# Nanobody variants against a four helix bundle protein

Target, a four helix bundle protein: MERNSLNSLGVYRKSLALRDMSEAVAAYFAQNREILSLRKIDSFRDDISKSLLADADLITKEVEQAALSNCHSSRMRSLSYVNIMTRNILAYCNGLERDGVKEKEYLNLLRREIRIFRVSFKKWRKSLINKND

Starting nanobody, numbered sequentially along the chain: EVQLVESGGGLVKPGGSLRLSCAASGFTISSYHMAWFRQAPGKEREFVSAILGSGGILYARSVKGRFTISRDNAKNSLYLQMNSLRAEDTAVYYCAASAPDDSGRYYSSPQYWGQGTLVTVSS

Structure prediction before any mutation:
Amino acid sequence: MERNSLNSLGVYRKSLALRDMSEAVAAYFAQNREILSLRKIDSFRDDISKSLLADADLITKEVEQAALSNCHSSRMRSLSYVNIMTRNILAYCNGLERDGVKEKEYLNLLRREIRIFRVSFKKWRKSLINKND
Amino acid sequence: EVQLVESGGGLVKPGGSLRLSCAASGFTISSYHMAWFRQAPGKEREFVSAILGSGGILYARSVKGRFTISRDNAKNSLYLQMNSLRAEDTAVYYCAASAPDDSGRYYSSPQYWGQGTLVTVSS
Repeated sequence: MERNSLNSLGVYRKSLALRDMSEAVAAYFAQNREILSLRKIDSFRDDISKSLLADADLITKEVEQAALSNCHSSRMRSLSYVNIMTRNILAYCNGLERDGVKEKEYLNLLRREIRIFRVSFKKWRKSLINKND
Repeated sequence: EVQLVESGGGLVKPGGSLRLSCAASGFTISSYHMAWFRQAPGKEREFVSAILGSGGILYARSVKGRFTISRDNAKNSLYLQMNSLRAEDTAVYYCAASAPDDSGRYYSSPQYWGQGTLVTVSS
């Protein structure tokens, strides 16, 4: 698909929503107020927040790569990375919950965005699997 | 042209309440990330609250439970209800907006800013 059509792609828009919610959760639970600049990591919650930001950004990049690629094997690789990183973000939510965070409402907002993204991603992935080089 | 105009600031005693308004033009508020930031004299601008385009509502820890963000899509306006105000809430409050795309970040780099409205909490 063309680059100028990317912002109308539903799965891409949902990857951006997931990224924005991931940033909110990372900023809220990080003990280092400058976690968005990714300076020194001082705690388990800072580690999770850094990983959450990185994986959420990479999901948007890999969705873009899969959408714009002309190569079947490159598309399949990108789709694999999206699946792995999506599972990681869910695990980060579970890890924060097990670490005893009390503000579960923000974790549940992120889990909702993960669920919305995964539904859209599964449908879109099927449409790309049927394409061959 | 995107414009954001805040109003409703003023002087209030500790424990009091104020309601800030932000009138938006040039875009539809319900399709954007909308946020409030504040800046006290001599301090960095800090995040207060947001309504994301997806509908998620977020608060900074310092205001959670005291402040309520809301929007009125018919009036294309964003609001911040501030209750139980404290001296440390004294700041210029800014309305901010970002499109939900790869260039806009509601928290770290909002695209559009209002001029600000001053809130002073003092005896």

Every verdict on binding here was computed from predicted structures, and nothing was measured.

## CDR3 and CDR2 along the target helices

The first mutant, Y107H, lowered predicted affinity relative to the starting design. In CDR3, Tyr107 had rested against target Glu23, Ala27 and Leu36. The smaller, more polar histidine may have covered that patch less well, but the complex could not be modelled reliably.

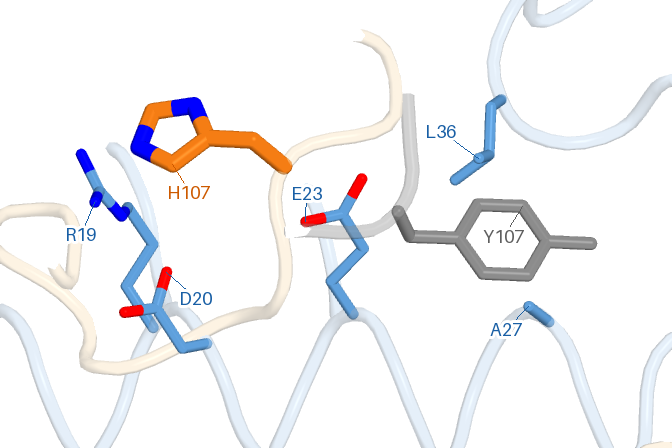
Y107H overlaid on the earlier pose, with the old side chain gray, the new one orange, and target Arg19, Asp20, Glu23, Ala27 and Leu36 blue. Here and below, any dashes link polar atoms that lie close in one sampled model; the text follows the consensus of the predictions, so the two can differ.

With Y59V in CDR2, predicted affinity fell. Binder Tyr59 had hydrogen-bonded to target Tyr106 through its backbone, which valine could also do. That contact therefore did not explain the loss, and the mutant had no dependable structure.

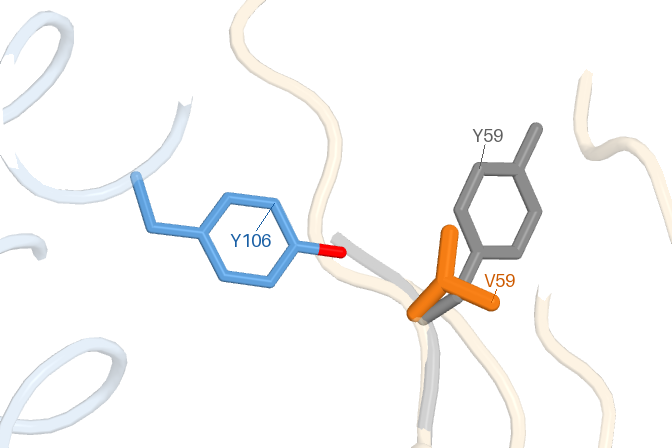
Y59V overlaid on the earlier pose, beside target Tyr106.

L58Y, also in CDR2, reduced predicted affinity. Binder Leu58 had lain against target Ala24 and Tyr106. The new placement was uncertain, but a hydroxyl may be costly to bury on this largely nonpolar surface.

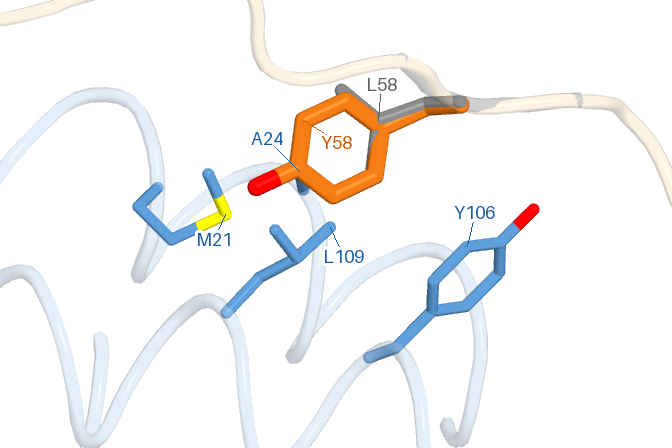
L58Y overlaid on the earlier pose, with target Met21, Ala24, Tyr106 and Leu109.

The CDR3 pair R105K/S108T brought a fall in predicted affinity. Binder Arg105 had formed a salt bridge with target Asp57 while lying against the like-charged Arg19, and binder Ser108 had hydrogen-bonded to target Glu23. Both replacements were conservative, yet no reliable pose emerged, suggesting that reach or shape mattered at one or both sites.

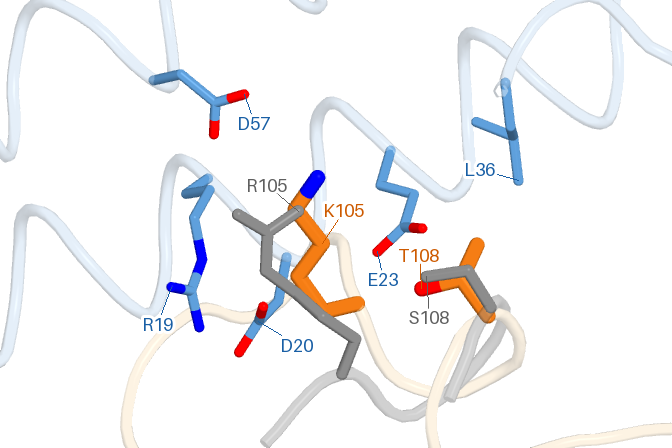
R105K/S108T overlaid on the earlier pose, near target Arg19, Glu23 and Asp57.

For R105E/S108K, predicted affinity fell as well. These charges could in principle complement target Arg19 and Glu23, but glutamate would also face target Asp57, the former salt-bridge partner. Repulsion was plausible, although the uncertain model could not separate the replacements.

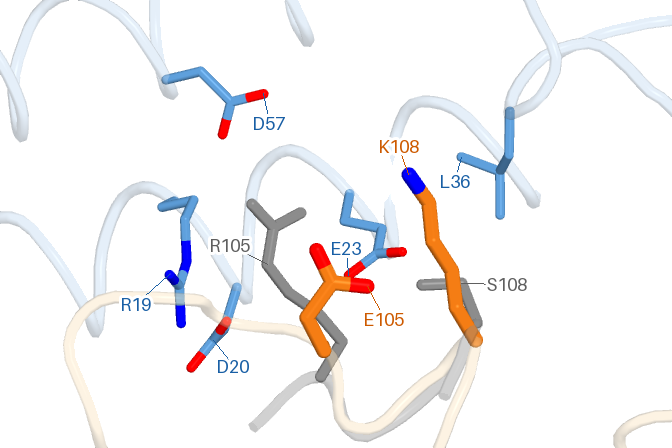
R105E/S108K overlaid on the earlier pose, near target Arg19, Glu23 and Asp57.

D101A/Y107F also lowered predicted affinity, leaving the start as the best design so far. Binder Asp101 had bonded to target Arg19 through its backbone, and phenylalanine retained the ring that had met target Glu23, Ala27 and Leu36. These contacts offered no clear cause, and the mutant could not be placed with confidence.

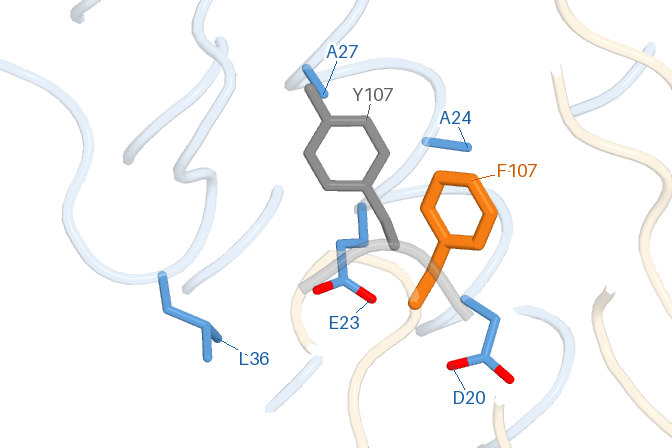
The Y107F replacement, with target Glu23, Ala27 and Leu36.

With L58F, predicted affinity rose sharply, and this mutant became the best design so far. Binder Phe58 kept leucine's contacts with target Ala24 and Tyr106 and also reached Met21, Val25 and Leu109. Elsewhere, binder Asp102 met target Leu16, and binder Tyr106 met target Glu23. The ring probably filled a hydrophobic patch between helices more completely, and the contrast with tyrosine suggested that a hydroxyl was unwelcome there.

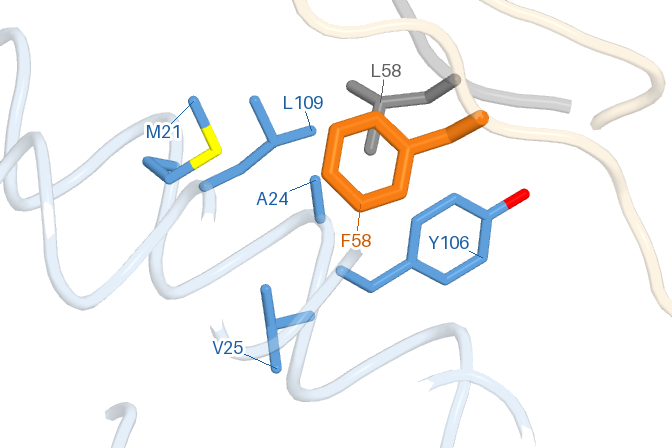
L58F among target Met21, Ala24, Val25, Tyr106 and Leu109.

## Around target Asp20 and Glu23

Adding H33N/Y107L raised predicted affinity, and both replacements were carried forward. In CDR1, Asn33 preserved histidine's hydrogen bond to target Asp20 without its packing. Binder Leu107 stayed against target Glu23 and added a backbone hydrogen bond to it, while giving up Ala27 and Leu36. The contact of binder Asp102 with target Leu16 disappeared, as did the bond from binder Ser108 to target Glu23. The smaller residues may have let the loops settle better, but neither could be credited alone.

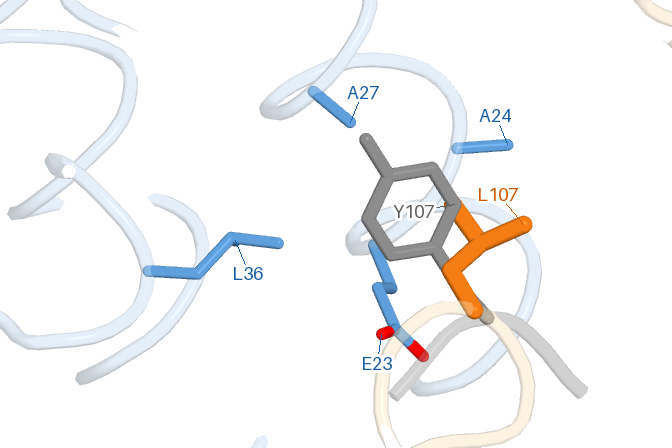
The Y107L replacement, with target Glu23, Ala24, Ala27 and Leu36.

## CDR2 beside target Tyr106 and Glu113

Y59W lowered predicted affinity against the best design so far. Binder Trp59 packed against target Tyr106 and hydrogen-bonded to it, where tyrosine had made a backbone bond. However, binder framework residue Lys64 lost its own packing on that target ring, so the bulky indole may have displaced a useful contact.

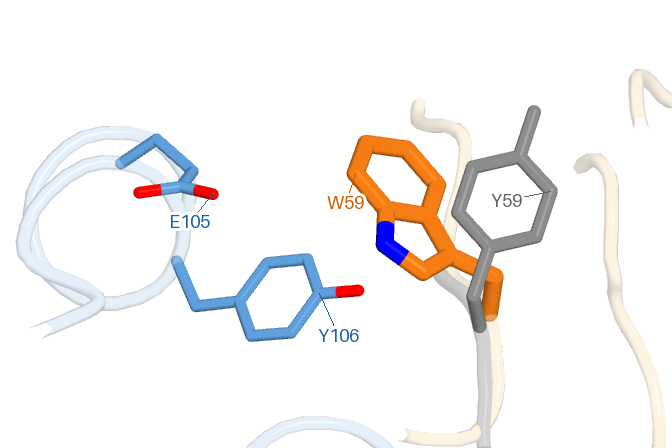
Y59W beside target Glu105 and Tyr106.

With S54R, predicted affinity fell. Binder Ser54 had only grazed target Met21 and Glu113, whereas arginine lay against Ala17 and Glu113 and formed a salt bridge with the latter. The added contacts did not explain the result. Desolvating and ordering a long, charged side chain may have cost more than they returned.

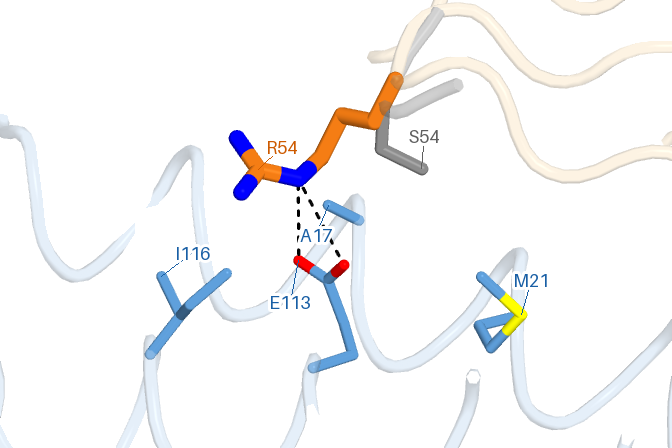
S54R with target Ala17, Met21, Glu113 and Ile116.

## CDR3 and the charged surface

R105E, made alone, caused a large fall in predicted affinity. Binder Arg105 had rested on target Glu23 and paired with Asp57, and the mutant had no trustworthy pose. A negative charge near these acidic residues probably turned attraction into repulsion.

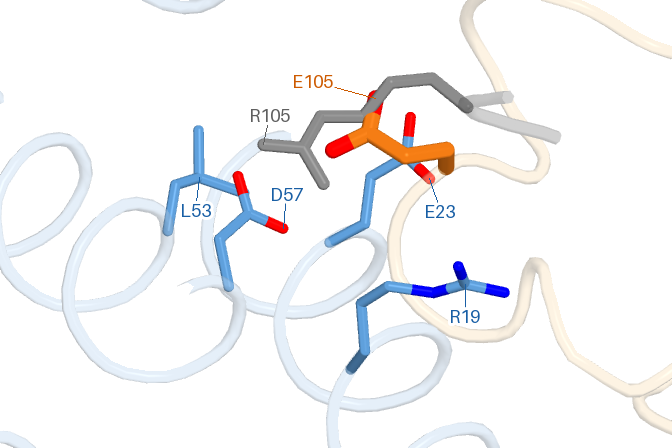
R105E overlaid on the earlier pose, with target Arg19, Glu23, Leu53 and Asp57.

For D101R/R105G, predicted affinity dropped steeply. Binder Asp101 had touched and hydrogen-bonded to target Asn7, while arginine merely brushed Leu16 and Arg19. Binder Gly105 lost the bridge to target Asp57 and scarcely reached Glu23. Although binder Leu107 gained contact with target Ala24, framework Arg61 lost its bond to the backbone of target Tyr28, and Lys64 its packing on target Tyr106. The missing salt bridge was a likely contributor, though not an isolated one.

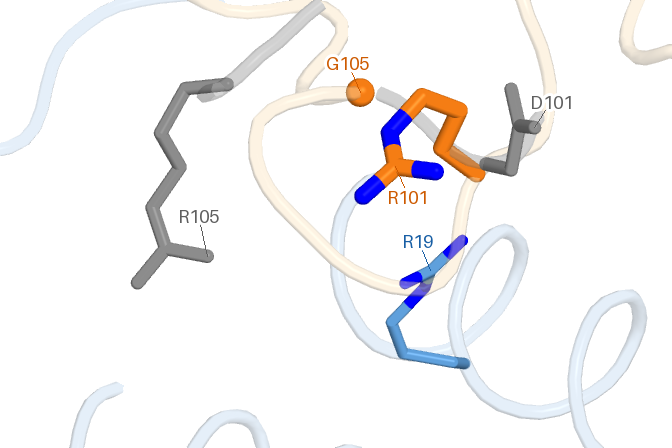
D101R/R105G near target Arg19, with the earlier binder overlaid on the new pose.

## The helix face from target Arg13 to Glu23

L52K/L107Y sent predicted affinity down sharply. In CDR2, Leu52 had packed against target Met21, while binder Leu107 had held target Glu23 through packing and a backbone bond. No reliable complex was obtained. Since tyrosine at 107 had been tolerated earlier, a charge beside methionine seemed the likelier problem.

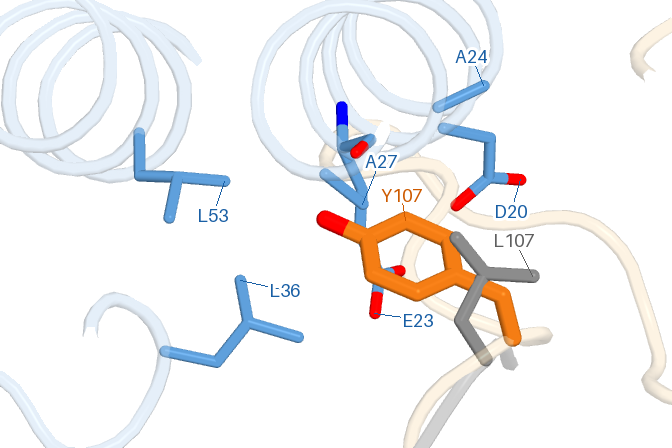
The L107Y replacement overlaid on the earlier pose, near target Glu23, Ala24, Ala27 and Leu36.

With N33R/L52R, predicted affinity again fell far below that of the best design so far. The binder exchanged its compact hydrogen-bond partner for target Asp20 and its nonpolar partner for Met21 for long, positive side chains. Crowding or charge burial could have been responsible, but the pose was too uncertain to tell.

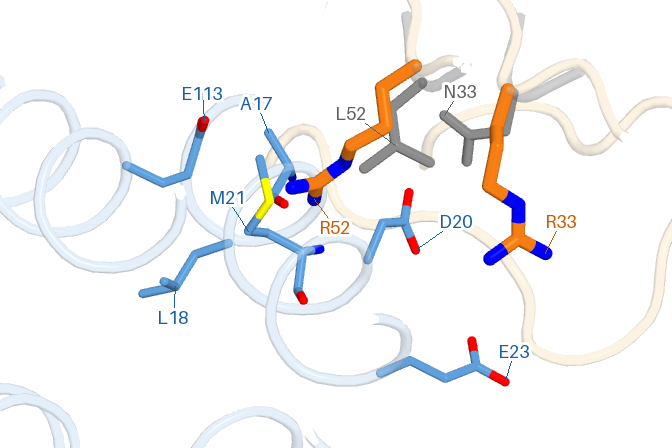
N33R/L52R overlaid on the earlier pose, near target Ala17, Asp20, Met21 and Glu113.

G53W raised predicted affinity and was kept. In CDR2, Gly53 had made no consistent contact. Tryptophan spread over target Arg13, Leu16 and Ala17 and hydrogen-bonded to Asp20, while binder Leu107 gained packing on target Ala24. The indole probably suited this site because it combines a broad nonpolar face with a hydrogen-bond donor.

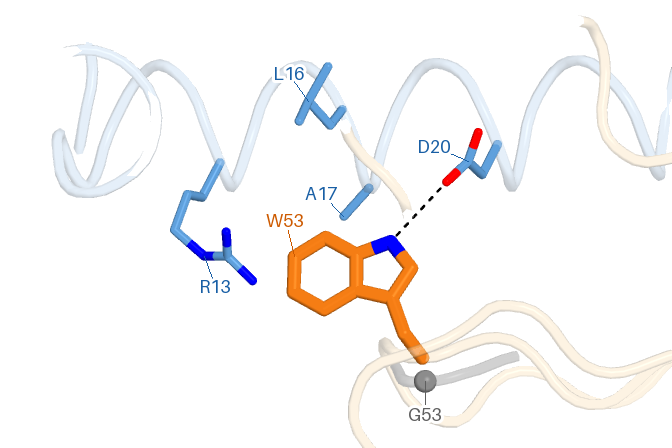
G53W with target Arg13, Leu16, Ala17 and Asp20.

On that background, D101E/D102W in CDR3 produced a rise in predicted affinity and was retained. Binder Glu101 formed a salt bridge with target Arg13 in place of aspartate's hydrogen bond to Asn7, plausibly because of its longer reach. Binder residue 102 only skimmed target Arg19 before and after. The bridge offered the more visible explanation, but neither replacement was tested alone.

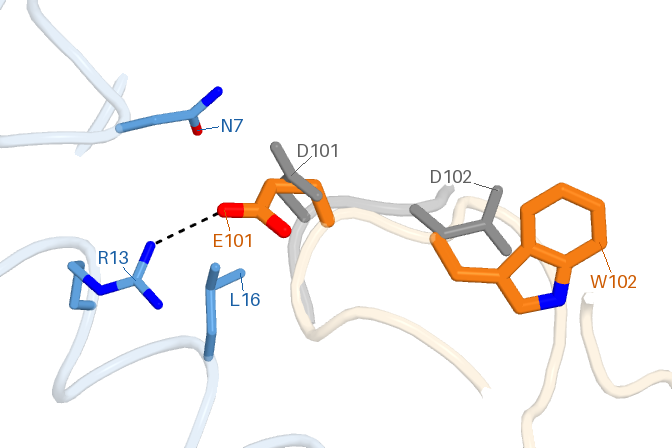
D101E/D102W with target Asn7, Arg13 and Leu16.

## The whole interface

The highest-ranked design carried H33N/G53W/L58F/D101E/D102W/Y107L. Its predicted affinity was far above that of the start, and its interface was modelled with confidence.

Final nanobody: EVQLVESGGGLVKPGGSLRLSCAASGFTISSYNMAWFRQAPGKEREFVSAILWSGGIFYARSVKGRFTISRDNAKNSLYLQMNSLRAEDTAVYYCAASAPEWSGRYLSSPQYWGQGTLVTVSS

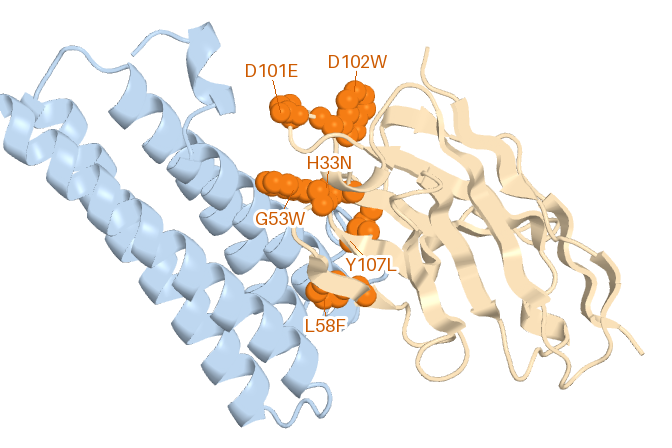
The final complex, with the target pale blue, the binder pale orange and the side chains that differ from the start as orange spheres.

For this target, the predictions favored nonpolar coverage of the helices by CDR2. The clearest preferences were phenylalanine at binder position 58, against target Met21, Ala24, Val25 and Tyr106, and tryptophan at 53, across target Arg13 to Asp20. Binder Leu52 added packing on target Met21.

Around that patch, they favored matched polar partners: binder Arg105 for target Glu23 and Asp57 and, on evidence from paired replacements, Asn33 for target Asp20, Glu101 for target Arg13, and Leu107 with its backbone bonded to target Glu23. Binder Tyr106, Arg61 and Lys64 also supported the modelled interface but were never varied.

The predictions disfavored tyrosine at binder position 58, valine or tryptophan at 59, arginine at 54 and especially a negative charge at 105. Positive residues at 52 also fared poorly, though only in combinations. Extra contacts, even a salt bridge, did not by themselves ensure higher predicted affinity.